Tuning a minibinder against a PaaI family thioesterase

The binder covered a patch of beta strands and neighbouring loops on a PaaI family thioesterase from Betaproteobacteria. This surface was largely polar, with glutamines and charged side chains lying beside a few nonpolar ones.

Target sequence: MRFSDETLARHNANPLYRTTGIRLHSVFDGQAVSSLAPESSVCWPTPGQPHGGIVFTVMDTTMAFAALSNGEEGSGSATVDCSIQYTAPARQAPFQCQARTVSRTGRTAFVRAELVDAQGAVVALAQGTFRLFAPRAAAA

Starting binder, 82 residues: STIRFRFRAKESNSEEKMEKAVKKAKKLIEKAGLEDAVAFPANDHVFLNANDKDSAKRAYDIVMKELGDLLPANSAKRYSSD

Structure prediction before any mutation:
């Protein structure tokens, strides 16, 4: 499924995204794209470079949305495992994260992602395992 | 592999105009059947991802038409992730 502009705006209004500088741009067909224009408050200890935990956050959440794109509208997900390799200093914002579901077995999705800087250099790689949950039925 | 373009805006204080123009470009890209192409803003940049040369060229033309007033001519930089 594809996230509507309204759904994207709702996710982008969340406080985690607003305070870190993460934005979700597309969720479609097992893929998701986010950007990270890091707020100065999350660039510690090195000015201009997002903390590694923030890099993890953009990659984890982008992979989760990639997994959700293969589920029903209103589905949830939980991260089972997320591994990241910090391959180069994240110095040249803004960054973009592209995630793609590699494989799905039942309610389990295996996802990969990369984070590239404004010059196109890869600064992080990630892979994760996500559990998908059906939408909560109102009548149930 | 993904073909990526980066465009830098002429004026950073035009963020609202850029957001509206990028949103319109995204809709036109979708209408043109370029389902894997994505245009989005970040800071004073616009990024465009596409899966192949034909999709990249067509999506590029849409971006330049909708955002040309906000982007310098020949400002786009093509790059790819490996």
């Amino acid at each position: 499924m594809r996230f509507s502009d309204e759904t994207l705006a709702r996710h982008n209004a969340n406080p985690l995204y607003r305070t870190t500088g993460i934005r979700l741009h597309s969720v479609f067909d097992g893929q998701a794209v986010s950007s990270l224009a890091p707020e100065s408050s999350v660039c510690w200890p090195t000015p201009g470079q997002p903390h590694g935990g923030i890099v993890f956050t953009v990659m984890d959440t982008t992979m989760a949305f990639a997994a959700l794109s293969n589920g029903e509208e209103g589905s949830g997900s939980a991260t089972v495992d997320c591994s990241i390799q910090y391959t180069a200093p994240a110095r040249q914002a803004p960054f973009q994260c592209q995630a793609r579901t590699v494989s799905r077995t039942g309610r389990t999705a295996f996802v990969r992602a990369e984070l590239v800087d404004a010059q196109g250099a890869v600064v992080a790689l990630a892979q994760g395992t996500f559990r998908l949950f059906a939408p909560r039925a109102a009548a149930a | 592999s993904t073909i990526r373009f980066r465009f830098r805006a002429k004026e950073s204080n035009s963020e609202e105009k850029m957001e509206k123009a990028v949103k319109k470009a995204k809709k036109l890209i979708e209408k043109a059947g370029l389902e894997d192409a994505v245009a989005f803003p970040a800071n004073d940049h616009v990024f465009l991802n596409a899966n192949d040369k034909d999709s990249a060229k067509r999506a590029y033309d849409i971006v330049m038409k909708e955002l040309g007033d906000l982007l310098p001519a020949n400002s786009a930089k093509r790059y790819s992730s490996d």

All structures and outcomes here came from computation, and none was checked by experiment. Each round made one or two substitutions in the template, the best design up to that point, and was judged against it.

Round 1 tried F40Q, a large predicted loss. The binder's F40, on its second strand, had rested against target H25, V33, S35 and Q96, and with glutamine there the model could not place the binder reliably. A flexible amide was probably a poor substitute for a broad nonpolar ring.

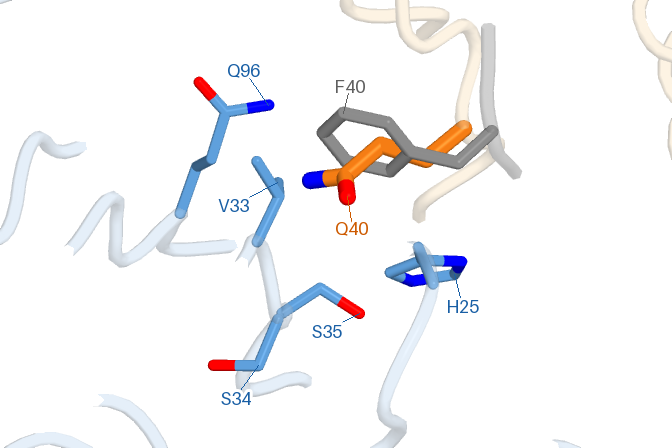
F40Q near target H25, V33, S35 and Q96, with the old side chain gray, the new one orange and target residues blue. The close-ups each come from a single predicted structure, whose polar contacts are dashed; the discussion ignores those that don't recur across predictions.

In round 2, F47V came out far behind in the prediction. F47, on the binder's third strand, had lain against target P94, and the variant had no dependable binding mode. Aromatic rings pair well with proline, and valine may have been too short to reach it.

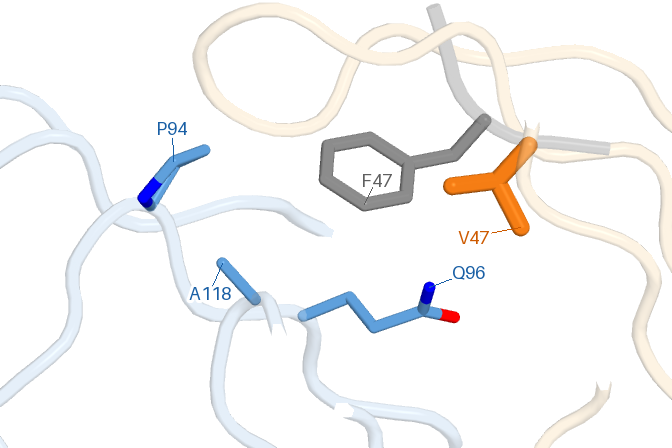
F47V, overlaid on the earlier pose, with target P94, Q96 and A118.

F40D, in round 3, was expected to hurt badly. The ring's contacts around target H25 and V33 gave way to an uncertain docking. Aspartate offered little nonpolar surface and would probably have paid a price for burying its charge.

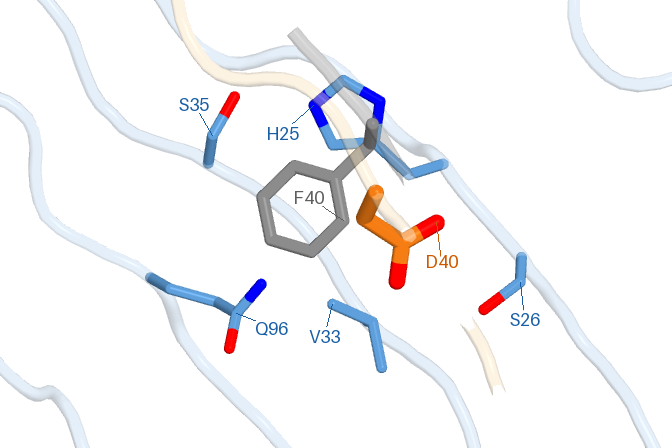
F40D with target H25, S26, V33, S35 and Q96.

Round 4 combined E19N and F40L, for a large predicted loss. E19, on the binder's first helix, had formed a salt bridge with target R23, which neutral asparagine could not keep. Leucine preserved the greasiness of F40 but not its flat shape. No trustworthy complex emerged, and the blame could not be divided.

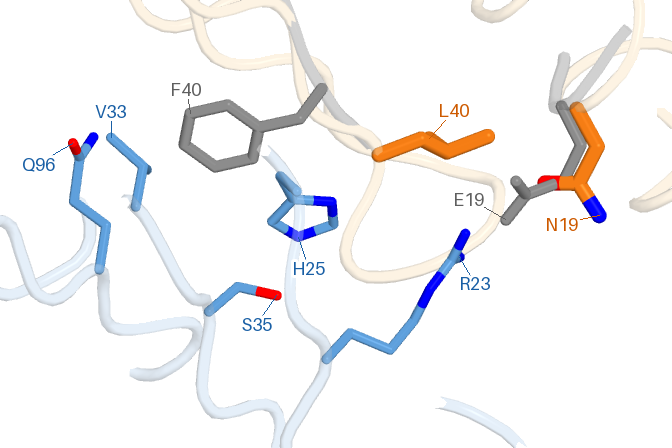
F40L and E19N, overlaid on the earlier pose, with target R23, H25, V33, S35 and Q96.

With N49Q, round 5 fell far behind in the prediction. N49, on the binder's third strand, had hydrogen-bonded to target Q96, whereas the variant's placement was doubtful. Glutamine carries the same amide one carbon farther out, so reach apparently mattered.

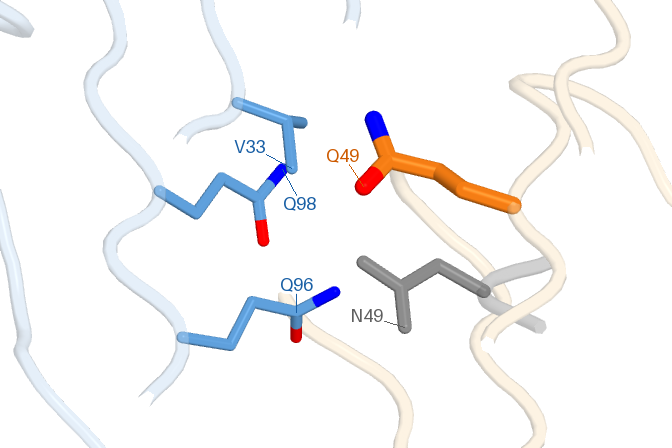
N49Q with target V33, Q96 and Q98.

Round 6 made A42S, which was expected to do serious harm. A42, on the binder's second strand, had sat against target P94, and serine left the binding mode unresolved. The added hydroxyl may have been unwelcome at a snug nonpolar contact.

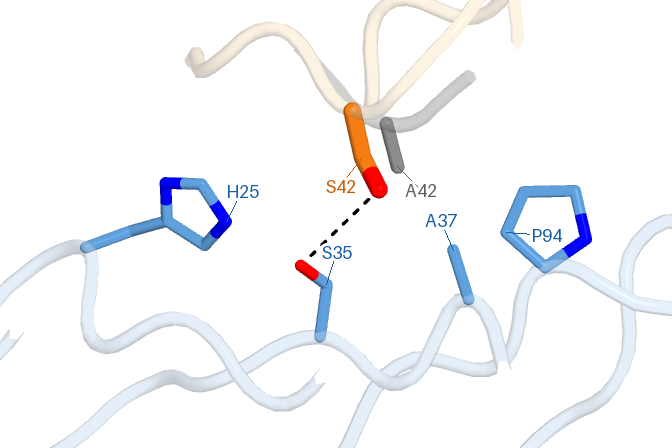
A42S with target H25, S35, A37 and P94.

E35M and F47H together brought a large predicted loss in round 7. The binder's loop residue E35 had touched target F28 and hydrogen-bonded to R2 through its backbone, while F47 had covered P94. The variant could not be docked with confidence. The smaller, more polar histidine was a plausible culprit, given round 2, but it was not tested alone.

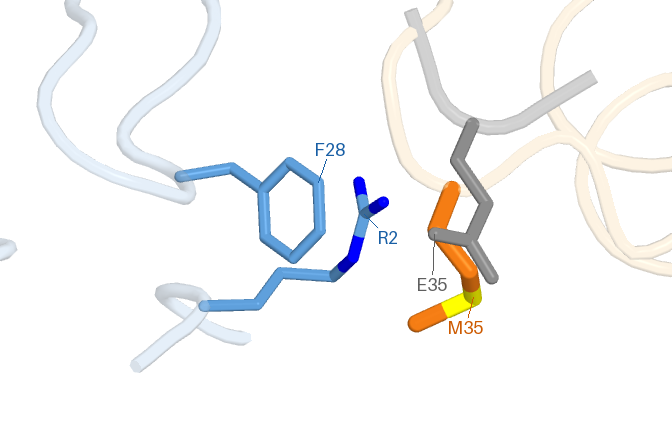
E35M with target R2 and F28.

Round 8 paired E19F with E30R, both on the binder's first helix, and came out level in the prediction. Phenylalanine gave up the salt bridge and only grazed target R23. Position 30, previously just brushing target R2, now leaned on it, bringing two positive charges close. The bridge to R23 seemed dispensable, although opposing effects could have cancelled.

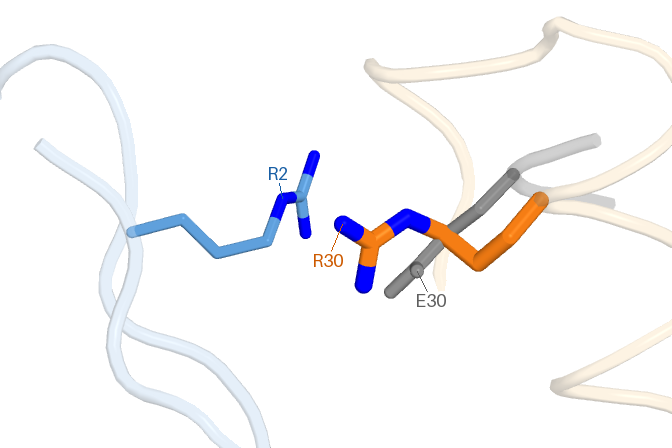
E30R with target R2.

Y79L, in round 9, was a predicted gain and became the template. The tyrosine, in a binder loop, had hydrogen-bonded to target Q96 and rested on Q119 and G120. Leucine dropped the hydrogen bond but kept the packing. A compact side chain may have fitted this target loop more easily, though the contacts alone did not explain the gain.

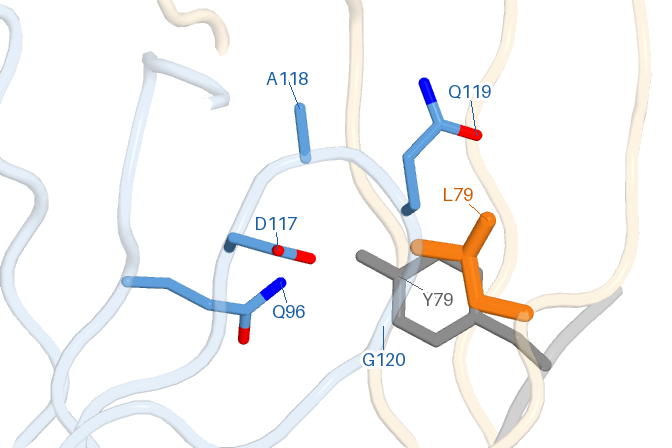
Y79L with target Q96, A118, Q119 and G120.

Round 10 tried F40Q with N51S and landed far behind in the prediction, again without a credible complex. The binder's loop residue N51 had only skimmed target Q31, Q98 and R100. Since F40Q alone had been so damaging, little could be learned about the serine.

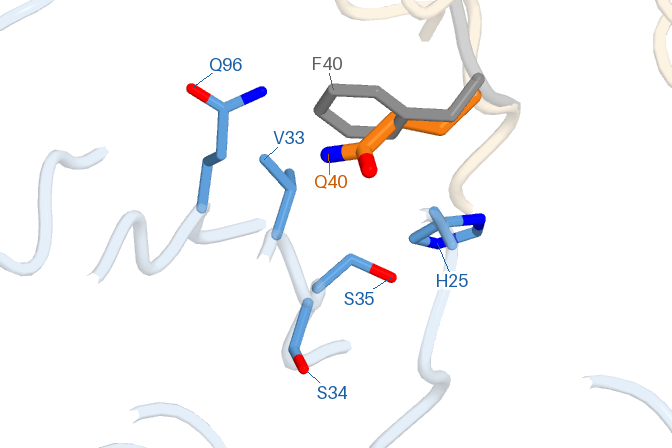
F40Q with target H25, V33, S35 and Q96.

In round 11, E30Y made no appreciable predicted difference and was set aside. In the current template, E30 both touched target R2 and formed a salt bridge with it, and tyrosine kept only the touch. Binder K26 gained a salt bridge to target D5 as K23 lost contact with it, perhaps evening out the exchange.

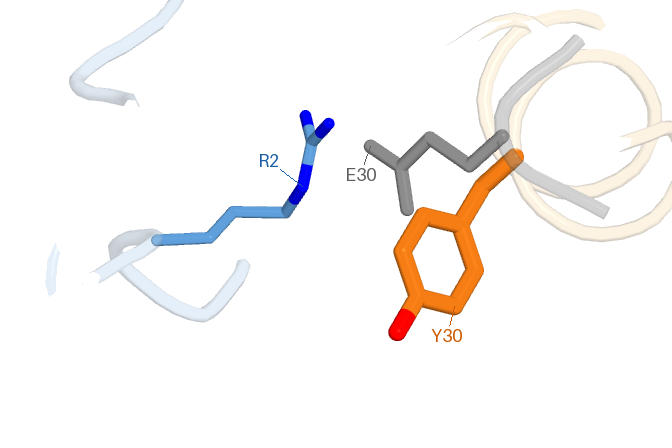
E30Y with target R2.

Round 12 introduced E35L and S80P, which came out ahead in the prediction and were both carried forward. E35 had by then contacted only target F28. Leucine nestled against both F28 and R2 and restored the backbone hydrogen bond to R2. Binder P80, like the serine before it, scarcely reached target Q119 and G120, though it may have stiffened its loop. Binder K26 also bridged to target D5, while K23 and E30 lost their packing on D5 and R2, respectively. Neither substitution could be credited alone.

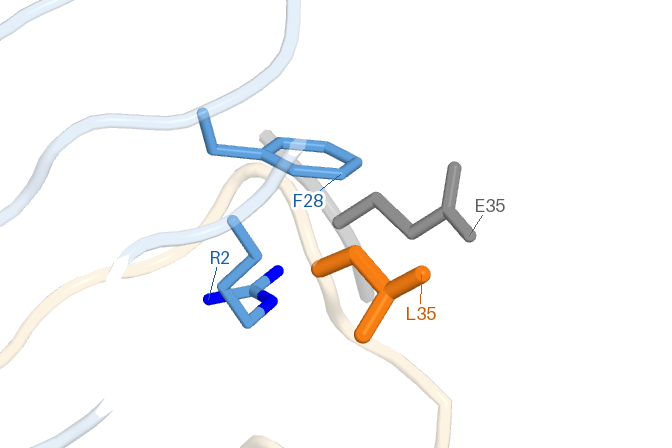
E35L with target R2 and F28.

R6N with E19I, in round 13, was expected to hurt. On the binder's first strand, asparagine kept the hydrogen bond that R6 had made to the backbone of target A118 but lost the one to Q119. Isoleucine abandoned target R23, and the binder's packing around P94 shifted. Round 8 made the shortened residue 6 the likelier cause, without proving it.

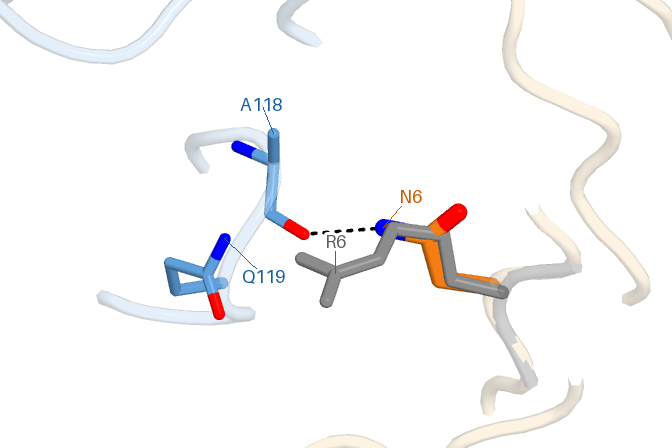
R6N with target A118 and Q119.

Round 14 joined F40A to L79M, a large predicted loss. Alanine reached only target H25, leaving V33, S35 and Q96, and methionine held G120 but not Q119. Binder R6 and K26 also lost hydrogen bonds, to Q119 and the H25 backbone, despite new packing by H45 and F47. The missing ring fitted the earlier pattern, but methionine may have contributed.

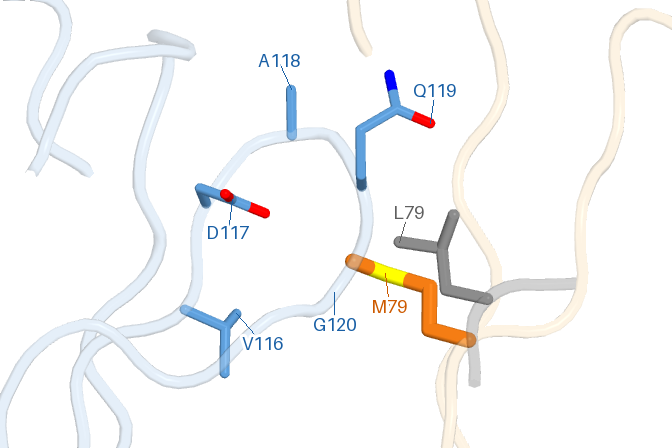
L79M with target V116, A118, Q119 and G120.

In round 15, P80D came out behind in the prediction. Proline's light touch on target Q119 and G120 disappeared, and binder F40 slipped off S35, although E30 regained its packing on R2. A more flexible, charged loop may have seated the binder less well.

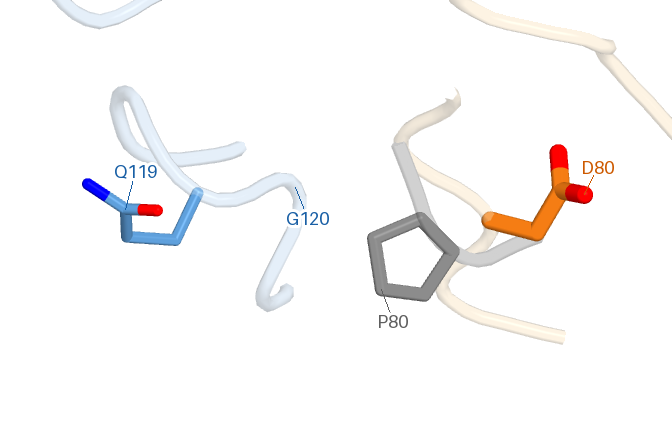
P80D with target Q119 and G120.

Round 16 tried P72V, which was expected to help and was kept. Neither proline nor valine at this binder loop position had a lasting contact with the target. Elsewhere, binder K23 settled against target D5 and N51 hydrogen-bonded to Q31. The effect was presumably indirect, perhaps a small adjustment of the fold.

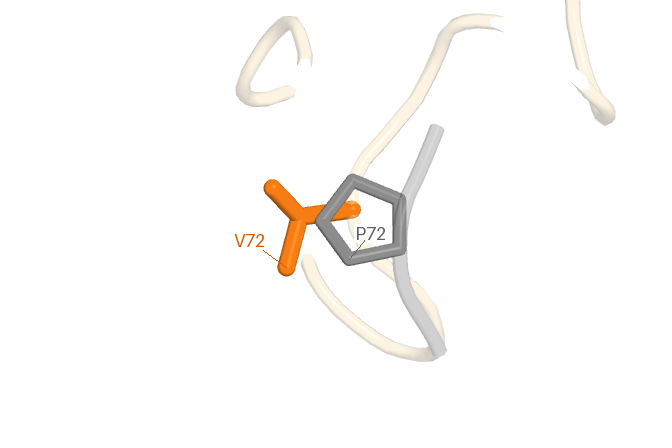
P72V, with no target residue close enough to be drawn.

The best design carried E35L, P72V, Y79L and S80P. It came out far ahead of the start in the prediction, with a confidently modelled interface.

Final binder: STIRFRFRAKESNSEEKMEKAVKKAKKLIEKAGLLDAVAFPANDHVFLNANDKDSAKRAYDIVMKELGDLLVANSAKRLPSD

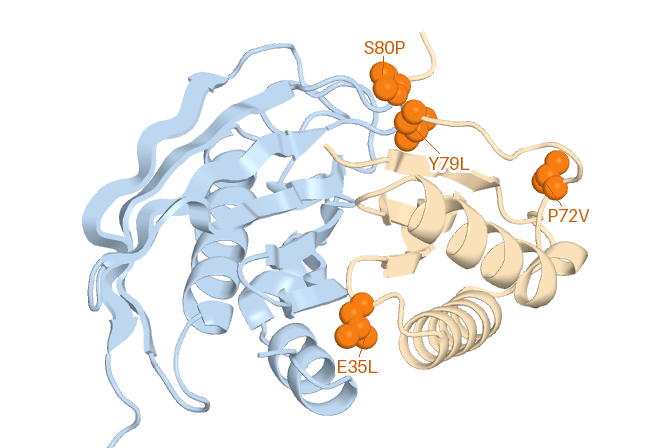
The final complex, with the target pale blue, the binder pale orange and the changed side chains as orange spheres.

Overall, the predictions favored keeping the binder's central strands intact: phenylalanine at 40 over target H25, V33, S35 and Q96, alanine at 42 and phenylalanine at 47 against P94, and asparagine at 49 for Q96. Arginine at 6 appeared useful for reaching Q119. Binder T2 and R4 supplied further polar contacts to Q96, Q98 and E114, but were never varied.

The predicted gains lay in the binder's loops, with leucine at 79 against target Q119 and G120, valine at 72 and, as a pair, leucine at 35 by R2 and F28 and proline at 80. Helix positions 19 and 30 seemed more forgiving. The predictions argued against smaller or polar replacements for the two phenylalanines, a hydroxyl at 42, a longer amide at 49 and aspartate at 80.